Editing an antibody Fv against ribosomal protein uL23

The target was bacterial large ribosomal subunit protein uL23: MMTAQEIIIRPIITEKSNMAVAEGKYTFEVAKEASKTEVKKAVEQLFNVKVVSVNTVSMPGKQKRMGVHTGKTPDWKKAIVKIDTNPSEETYLQKGGKSTTTNKKYNTEIADFNPQV

The starting Fv, with its heavy and light chains each numbered sequentially, was: VH: EVQLVESGGGLVQPGGSLRLSCAASGFTFSLYDMNWVRQAPGKGLEWVGEIEPKAYRYTTHYAESVKGRFTISRDDSKNSLYLQMNSLKTEDTAVYYCAREVMIEGPGDKLVYIIDPWGQGTTVTVSS VL: DIVMTQTPLSLSVTPGQPASISCKSSQSLVGENYANQLNWVLQKPGQSPQRLIYEASNRFSGVPDRFSGSGSGTDFTLKISRVEAEDVGVYYCMQLYDFLTFGQGTKLEIK

Folding the sequences together gives this model.
């Protein structure tokens, strides 16, 4: 089982990241073998956010930093992760009919994507 | 606020050793390629080397001028980057910067890399 | 290694006048799935380098529009339409197509 740090490889900052971040969308390079469920759990663990959806896109390999080597890199996977930017506190009933609100508080953004471009 | 702070510079004799540190804050350090860059007094910027994230097995690369003498490492649990410098020479005298490398995707899914931010630098003087 | 060559190495400019800096790489900085890997940075006196331009022509947030970059492949230019006193420093082109390398730097002074 891959750790969160093995699933999420690096952030990909998009040119329109201000608009994407306003919609709660964040893009990552992820391990090719990672499932959408594994990506969701990894992002929630790394950033303490509530993930609403994950979409993945298979990408063709490309020449990446290959000045001293020739060759095509392996195919890779891009994940577009949508988070809940206004999460509510979770509530559950205890025995005896009383409701209890959990203390879990999610972040509403991922700071690594604050655009500087 | 994204910050990089170098430390560990000082005066050392030729043939000596010194270890530089770079403390990172304000970002998820483990997800980024990191670079060391130096600047000799009155001279231009010179790349020293880089280290890749854990997912790429912390692979390192070095400028020819330092290969075999310098070792870059990182400790992601401490948000720290290190430069171990051995067999120091007078030409290693410089201000040393750490710098974060960031991947950007533009139109047409084309990639470009930038450096942001730069640290403030730490001074190494190699002199008898 | 990719060699970056800047010209001129020094400029002395009257305030309000334009400045132009050339940067040439020893090989193309464009590849399959990669845009121009050319950045410009400014190092003001006593400071660490600061970002100006990425992808040959895109200004970073906060960079005045009097700065413009152009070029592709191997030939690149940084222009300042009207030089101001705060523009004093050393300008470097740098490439990230391969392992990071820098031009020699161009020192801009006000005369």
């Amino acid at each position: 089982m891959m750790t969160a740090q093995e699933i999420i490889i690096r952030p990909i900052i998009t040119e329109k990241s201000n608009m994407a971040v306003a919609e709660g969308k964040y893009t990552f390079e992820v391990a090719k073998e990672a499932s959408k469920t594994e990506v969701k759990k990894a992002v929630e663990q790394l950033f303490n956010v509530k993930v609403v959806s994950v979409n993945t896109v298979s990408m063709p390999g490309k020449q990446k930093r290959m000045g001293v080597h020739t060759g095509k890199t392996p195919d890779w996977k891009k994940a577009i992760v949508k988070i809940d930017t206004n999460p509510s506190e979770e509530t559950y009933l205890q025995k005896g009919g009383k409701s209890t609100t959990t203390n879990k508080k999610y972040n509403t953004e991922i700071a690594d994507f604050n655009p500087q471009v | 606020e994204v910050q990089l702070v170098e430390s560990g510079g000082g005066l050392v004799q030729p043939g000596g050793s010194l270890r530089l540190s770079c403390a990172a804050s304000g970002f998820t350090f483990s997800l980024y390629d990191m670079n060391w860059v130096r600047q000799a007094p009155g001279k231009g910027l010179e790349w020293v080397g880089e280290i890749e994230p854990k997912a790429y097995r912390y692979t390192t690369h070095y400028a020819e001028s330092v290969k075999g003498r310098f070792t870059i490492s990182r400790d992601d649990s401490k948000n720290s980057l290190y430069l171990q410098m051995n067999s120091l020479k007078t030409e290693d005298t410089a201000v040393y910067y750490c710098a974060r490398e960031v991947m950007i995707e533009g139109p047409g899914d084309k990639l470009v890399y930038i450096i942001d931010p730069w640290g403030q630098g730490t001074t190494v003087t190699v002199s008898s | 290694d990719i060699v970056m060559t800047q010209t001129p190495l020094s400029l002395s400019v009257t305030p309000g006048q334009p400045a132009s800096i050339s940067c040439k790489s020893s090989q193309s900085l464009v590849g399959e799935n990669y845009a121009n890997q050319l950045n410009w940075v400014l190092q003001k006196p006593g400071q660490s380098p600061q970002r100006l331009i990425y992808e040959a022509s895109n200004r970073f947030s906060g960079v005045p529009d009097r700065f413009s970059g152009s070029g592709s492949g191997t030939d690149f230019t940084l222009k300042i339409s009207r030089v101001e006193a705060e523009d004093v420093g050393v300008y470097y082109c740098m490439q990230l197509y391969d392992f990071l390398t820098f031009g020699q730097g161009t020192k801009l002074e006000i005369k």

Every structure described here, and every gain, loss or lack of change in binding, was computed rather than measured.

The first trial, heavy L111W, gave a poorer predicted binder than the start. Heavy Leu111, in CDR-H3, had no consistent contact with the target, and with tryptophan there the complex could not be modelled reliably. The larger ring may have been hard to accommodate, but no contact established that.

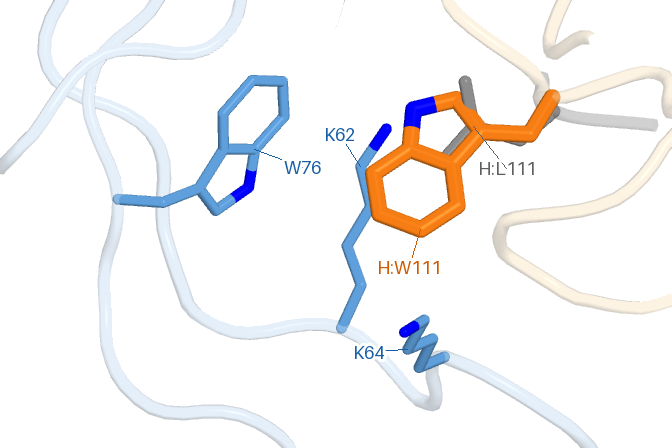
Heavy L111W is shown with the old side chain in gray, the new one in orange, and target Lys62, Lys64 and Trp76 in blue. Dashes in these pictures mark polar contacts in a single prediction; a bond that most other predictions lack is treated as absent in the text.

Heavy Y32M + E101Y was computed to be unfavorable. In CDR-H1, Tyr32 had rested against target Pro11 and hydrogen-bonded to target Asp112, while Glu101 in CDR-H3 had no regular partner. The variant yielded no trustworthy binding geometry, and neither edit could be blamed separately.

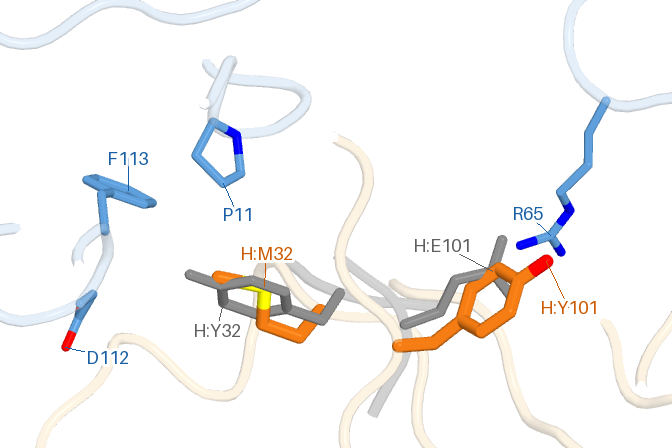
Heavy Y32M + E101Y is shown with target Pro11, Arg65, Asp112 and Phe113.

With heavy E105M, computed binding went up, and this design became the running best. The CDR-H3 glutamate had formed a salt bridge with target Lys78. Methionine kept the main-chain hydrogen bonds to target Ile13 and Glu15 and the contact with Ile12, and also lay against Trp76 and Lys78. A flexible nonpolar side chain probably suited this greasy patch better than a carboxylate, which is costly to strip of water.

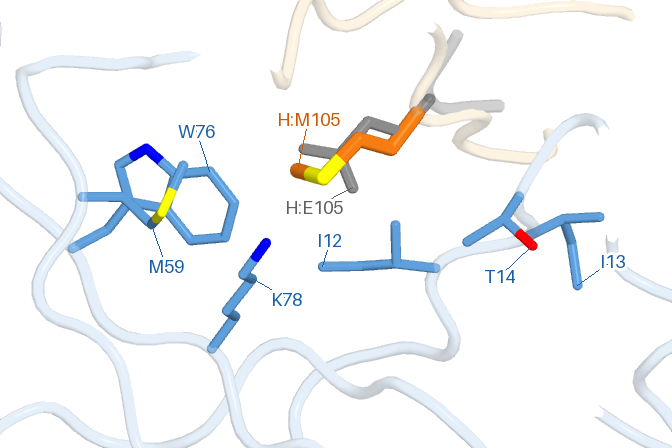
Heavy E105M is shown among target Ile12, Ile13, Trp76 and Lys78.

Heavy K54Y made a better predicted binder and was carried forward. In CDR-H2, lysine had only grazed target Thr3 and Gln5, whereas tyrosine settled against Gln5 and Glu6 in a target helix. Heavy Pro53 also met target Arg10, and heavy Met103 reached target Trp76. The ring plausibly offered the helix a broader, less mobile surface.

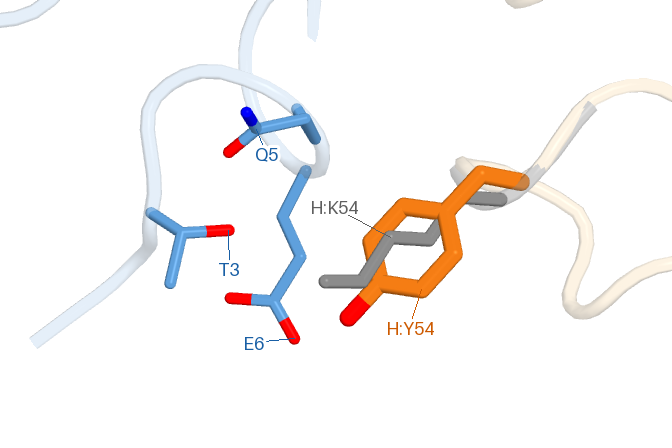
Heavy K54Y is shown beside target Thr3, Gln5 and Glu6.

Heavy T59N left computed binding about the same and was not kept. Neither side chain at this CDR-H2 position engaged the target consistently. Elsewhere, target Lys64 lost a salt bridge from heavy Glu101 and a backbone hydrogen bond from light Tyr34, apparently at little cost.

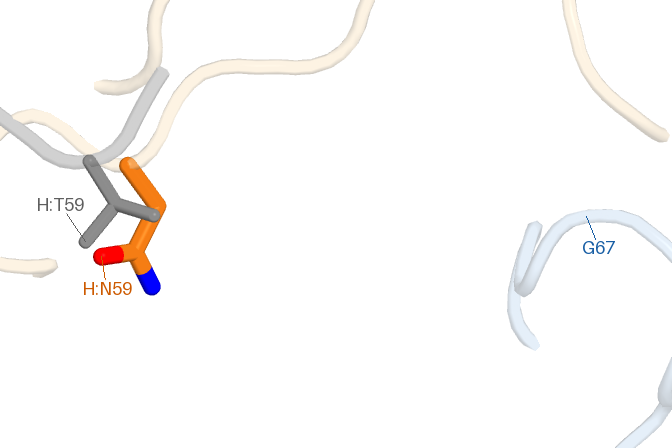
Heavy T59N is shown with target Gly67.

Heavy Y56F sent computed binding down sharply. The CDR-H2 ring still lay against target Ile9 and Arg10, but without its hydroxyl it could not hydrogen-bond to target Glu29. Arg10 also lost its salt bridge with heavy Asp33 and its contact with heavy Pro53. The hydroxyl therefore seemed to help organize a polar network around the arginine.

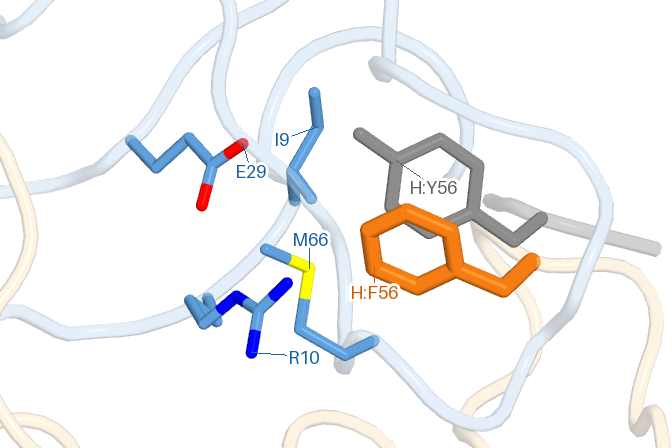
Heavy Y56F is shown with target Ile9, Arg10, Glu29 and Met66.

The heavy M103K variant was expected to be a weaker binder. Lysine preserved this CDR-H3 position's contacts with target Ile12 and Trp76 and its main-chain bond to Ile13, and even added a salt bridge to target Glu29. However, it also placed a positive charge close to target Arg10, and that repulsion may have outweighed the new pairing.

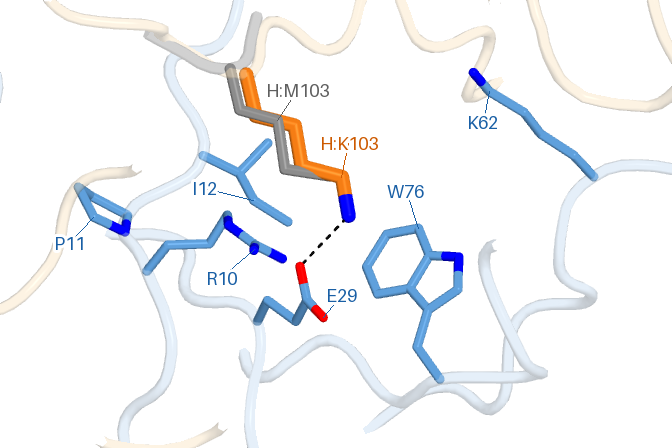
Heavy M103K is shown among target Arg10, Ile12, Glu29 and Trp76.

Light Y34F was computed to be neutral, so the running best stood. In CDR-L1, phenylalanine stayed against target Lys62 and Gln63 but gave up the contact and backbone hydrogen bond with Lys64. The same loss of a hydroxyl had been costly at heavy position 56, suggesting that a hydrogen bond's worth depended on its partner and surroundings.

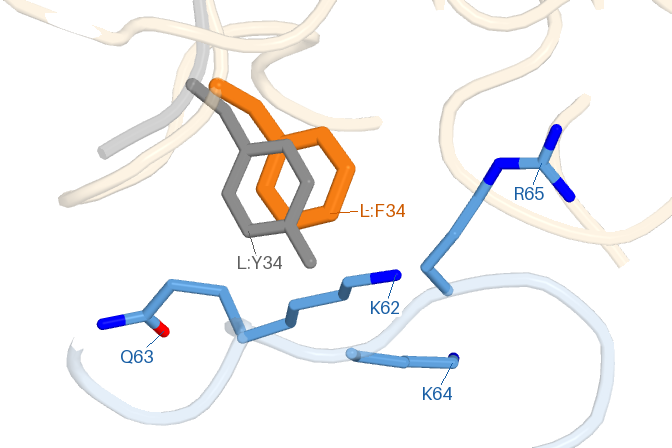
Light Y34F is shown along target Lys62, Gln63, Lys64 and Arg65.

Computed binding went down with light D98S. The CDR-L3 aspartate had leaned on target Arg65, and serine instead hydrogen-bonded to that residue through its own backbone. Removing a negative charge beside a basic stretch of the target was a plausible cause, although the aspartate had shown no salt bridge at this stage.

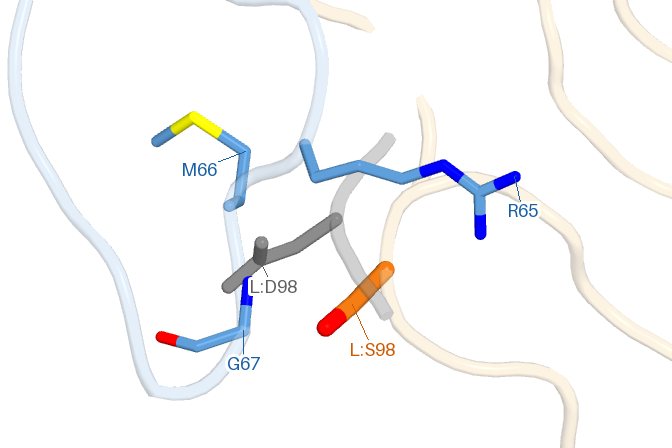
Light D98S is shown near target Arg65, Met66 and Gly67.

Heavy D116L was computed to be favorable and joined the running best. The aspartate, in CDR-H3, had only brushed target Gln116, and leucine made no lasting target contact. Elsewhere, heavy Ala55 gained a contact with target Glu6, and light Glu32 and Asn33 with target Pro60 and Met59, respectively. Other contacts lapsed, including that of heavy Met105 with target Trp76. The benefit may have come indirectly through loop positioning, since the local contacts did not explain it.

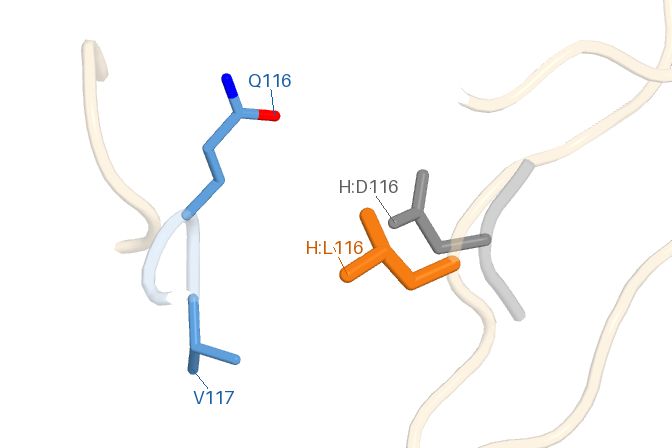
Heavy D116L is shown with target Gln116 and Val117.

Heavy R57K + G106L was expected to give a stronger binder, and both edits were retained. Position 57, in CDR-H2, had no stable target contact before or after. In CDR-H3, leucine rested against target Glu15, which glycine had scarcely reached. That glutamate also lost an unfavorable approach to light Glu55, along with a hydrogen bond from light Asn58. Added packing and reduced repulsion could account for the gain, but neither edit was tested alone.

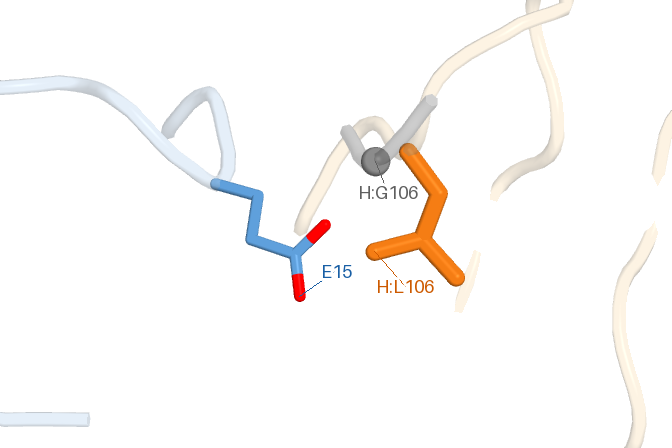
Heavy G106L is shown beside target Glu15.

Heavy Y56F, now made on the updated running best, produced a far poorer predicted binder. Again the ring kept its place on target Ile9 and Arg10, while the hydrogen bond to target Glu29 vanished and heavy Pro53 parted from Arg10. New contacts elsewhere, such as heavy Val102 with target Ile13, did not compensate. Seeing the same penalty in two backgrounds strengthened the case for the hydroxyl.

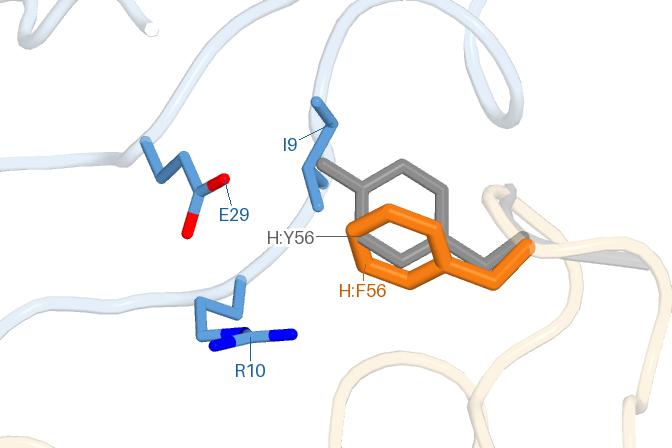
Heavy Y56F is shown with target Ile9, Arg10 and Glu29.

Heavy Y32R + light Y97V lowered computed binding. The CDR-H1 arginine stayed on target Pro11 and added a salt bridge and a backbone hydrogen bond with target Asp112. In CDR-L3, Tyr97 had both packed and hydrogen-bonded along target Lys62 and Gln63, whereas valine merely skimmed Lys64 through Met66. Losing that hold may have outweighed the new salt bridge, though the arginine could also have contributed to the decline.

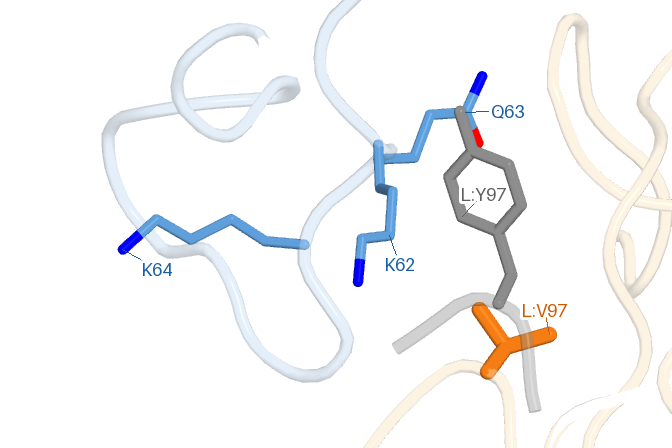
Light Y97V is shown with target Lys62, Gln63 and Lys64.

Heavy G26A + L31F, both in CDR-H1, was computed to be unfavorable. Position 26 remained at the fringe of target Asp112. Phenylalanine kept the leucine's contacts with target Ile8, Pro11 and Phe47 and extended to Arg10, while heavy Ala55 lost touch with target Glu6. The ring may have been too bulky, or the loop may have needed glycine's flexibility; the contacts did not settle which.

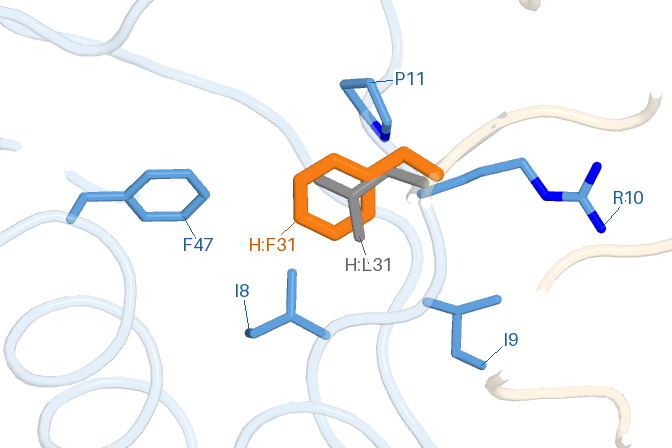
Heavy L31F is shown among target Ile8, Arg10, Pro11 and Phe47.

Heavy P107A made no appreciable difference to computed binding and was not adopted. Proline and alanine alike made only glancing contact with target Glu15, so this part of CDR-H3 did not appear to depend on proline's rigidity.

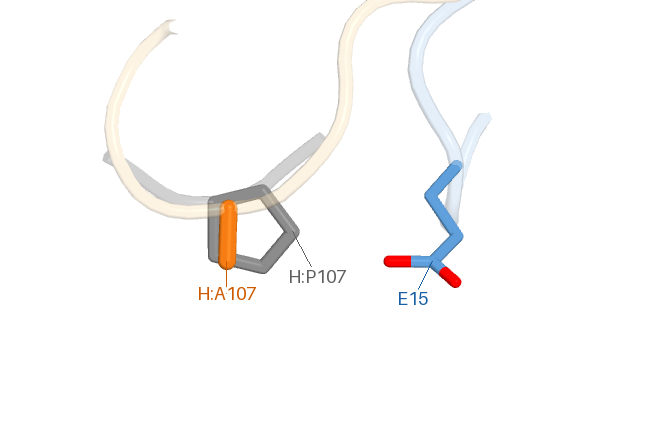
Heavy P107A is shown near target Glu15.

Heavy Y32I yielded a poorer predicted binder. Isoleucine touched target Pro11 just as the CDR-H1 tyrosine had. Target Arg10 exchanged packing from heavy Met103 for packing from heavy Asp33, and heavy Ile104 gained target Val117. These shifts gave no clear explanation, although a flat aromatic ring may simply have fitted position 32 better.

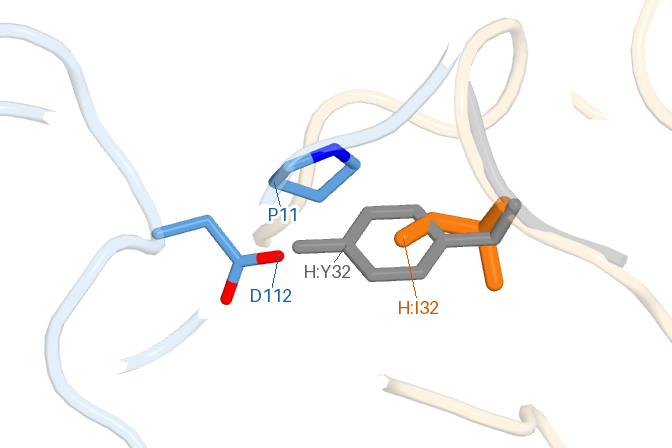
Heavy Y32I is shown with target Pro11 and Asp112.

With heavy D33T + I104G, computed binding fell steeply. Threonine in CDR-H1 lost the aspartate's salt bridge to target Arg10 and found no steady replacement. Glycine in CDR-H3 removed the side chain that had covered target Ile13, leaving only marginal contact there. A charge pair and a hydrophobic contact went together, so their shares of the loss could not be separated.

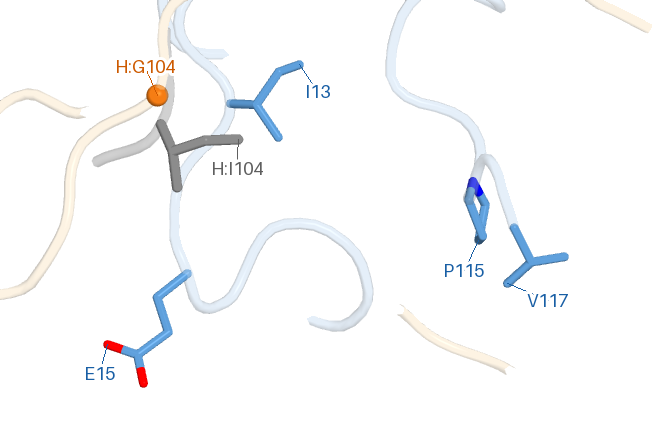
Heavy I104G is shown with target Ile13, Glu15, Pro115 and Val117.

The overall best design carried heavy K54Y + R57K + E105M + G106L + D116L, with the light chain unchanged. It was a far better predicted binder than the start, and its interface was modelled with confidence.

Its sequence was: VH: EVQLVESGGGLVQPGGSLRLSCAASGFTFSLYDMNWVRQAPGKGLEWVGEIEPYAYKYTTHYAESVKGRFTISRDDSKNSLYLQMNSLKTEDTAVYYCAREVMIMLPGDKLVYIILPWGQGTTVTVSS VL: DIVMTQTPLSLSVTPGQPASISCKSSQSLVGENYANQLNWVLQKPGQSPQRLIYEASNRFSGVPDRFSGSGSGTDFTLKISRVEAEDVGVYYCMQLYDFLTFGQGTKLEIK

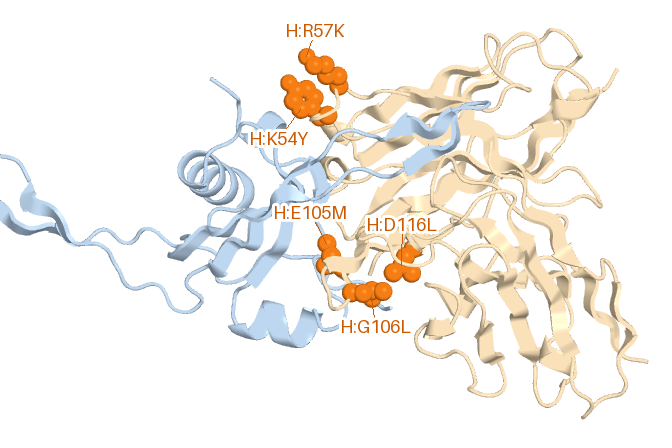
The whole final complex is shown with the target in pale blue, the binder in pale orange and the side chains that differ from the start as orange spheres.

The predictions favored a binder that engaged the target from Ile8 to Glu15. Heavy Met103 and Met105 paired their backbones with target Ile13 and, for Met105, Glu15, while heavy positions 103 to 106 supplied nonpolar side chains along this stretch. Around target Arg10, the favored arrangement had an acid at heavy 33 and, most clearly, a tyrosine at heavy 56 whose hydroxyl reached target Glu29. Tyrosine was also preferred at heavy 32, against target Pro11, and at heavy 54, against the target helix. Heavy Leu31 covered target Ile8, Pro11 and Phe47, and leucine outperformed aspartate at heavy 116 without a direct contact. On the light chain, Tyr97 and the acidic Asp98 complemented the target's basic stretch from Lys62 onward, whereas the hydroxyl of light Tyr34 was dispensable when tested.

The predictions argued against removing the heavy Tyr56 hydroxyl, placing a positive charge at heavy 103 beside target Arg10, or stripping heavy Asp33 and Ile104 together. They also disfavored tryptophan at heavy 111, where leucine ultimately met target Trp76, and every tested variant that replaced heavy Tyr32. An extra salt bridge was no guarantee of improvement: at both heavy 103 and heavy 105, methionine gave better computed binding than a charged side chain that formed one.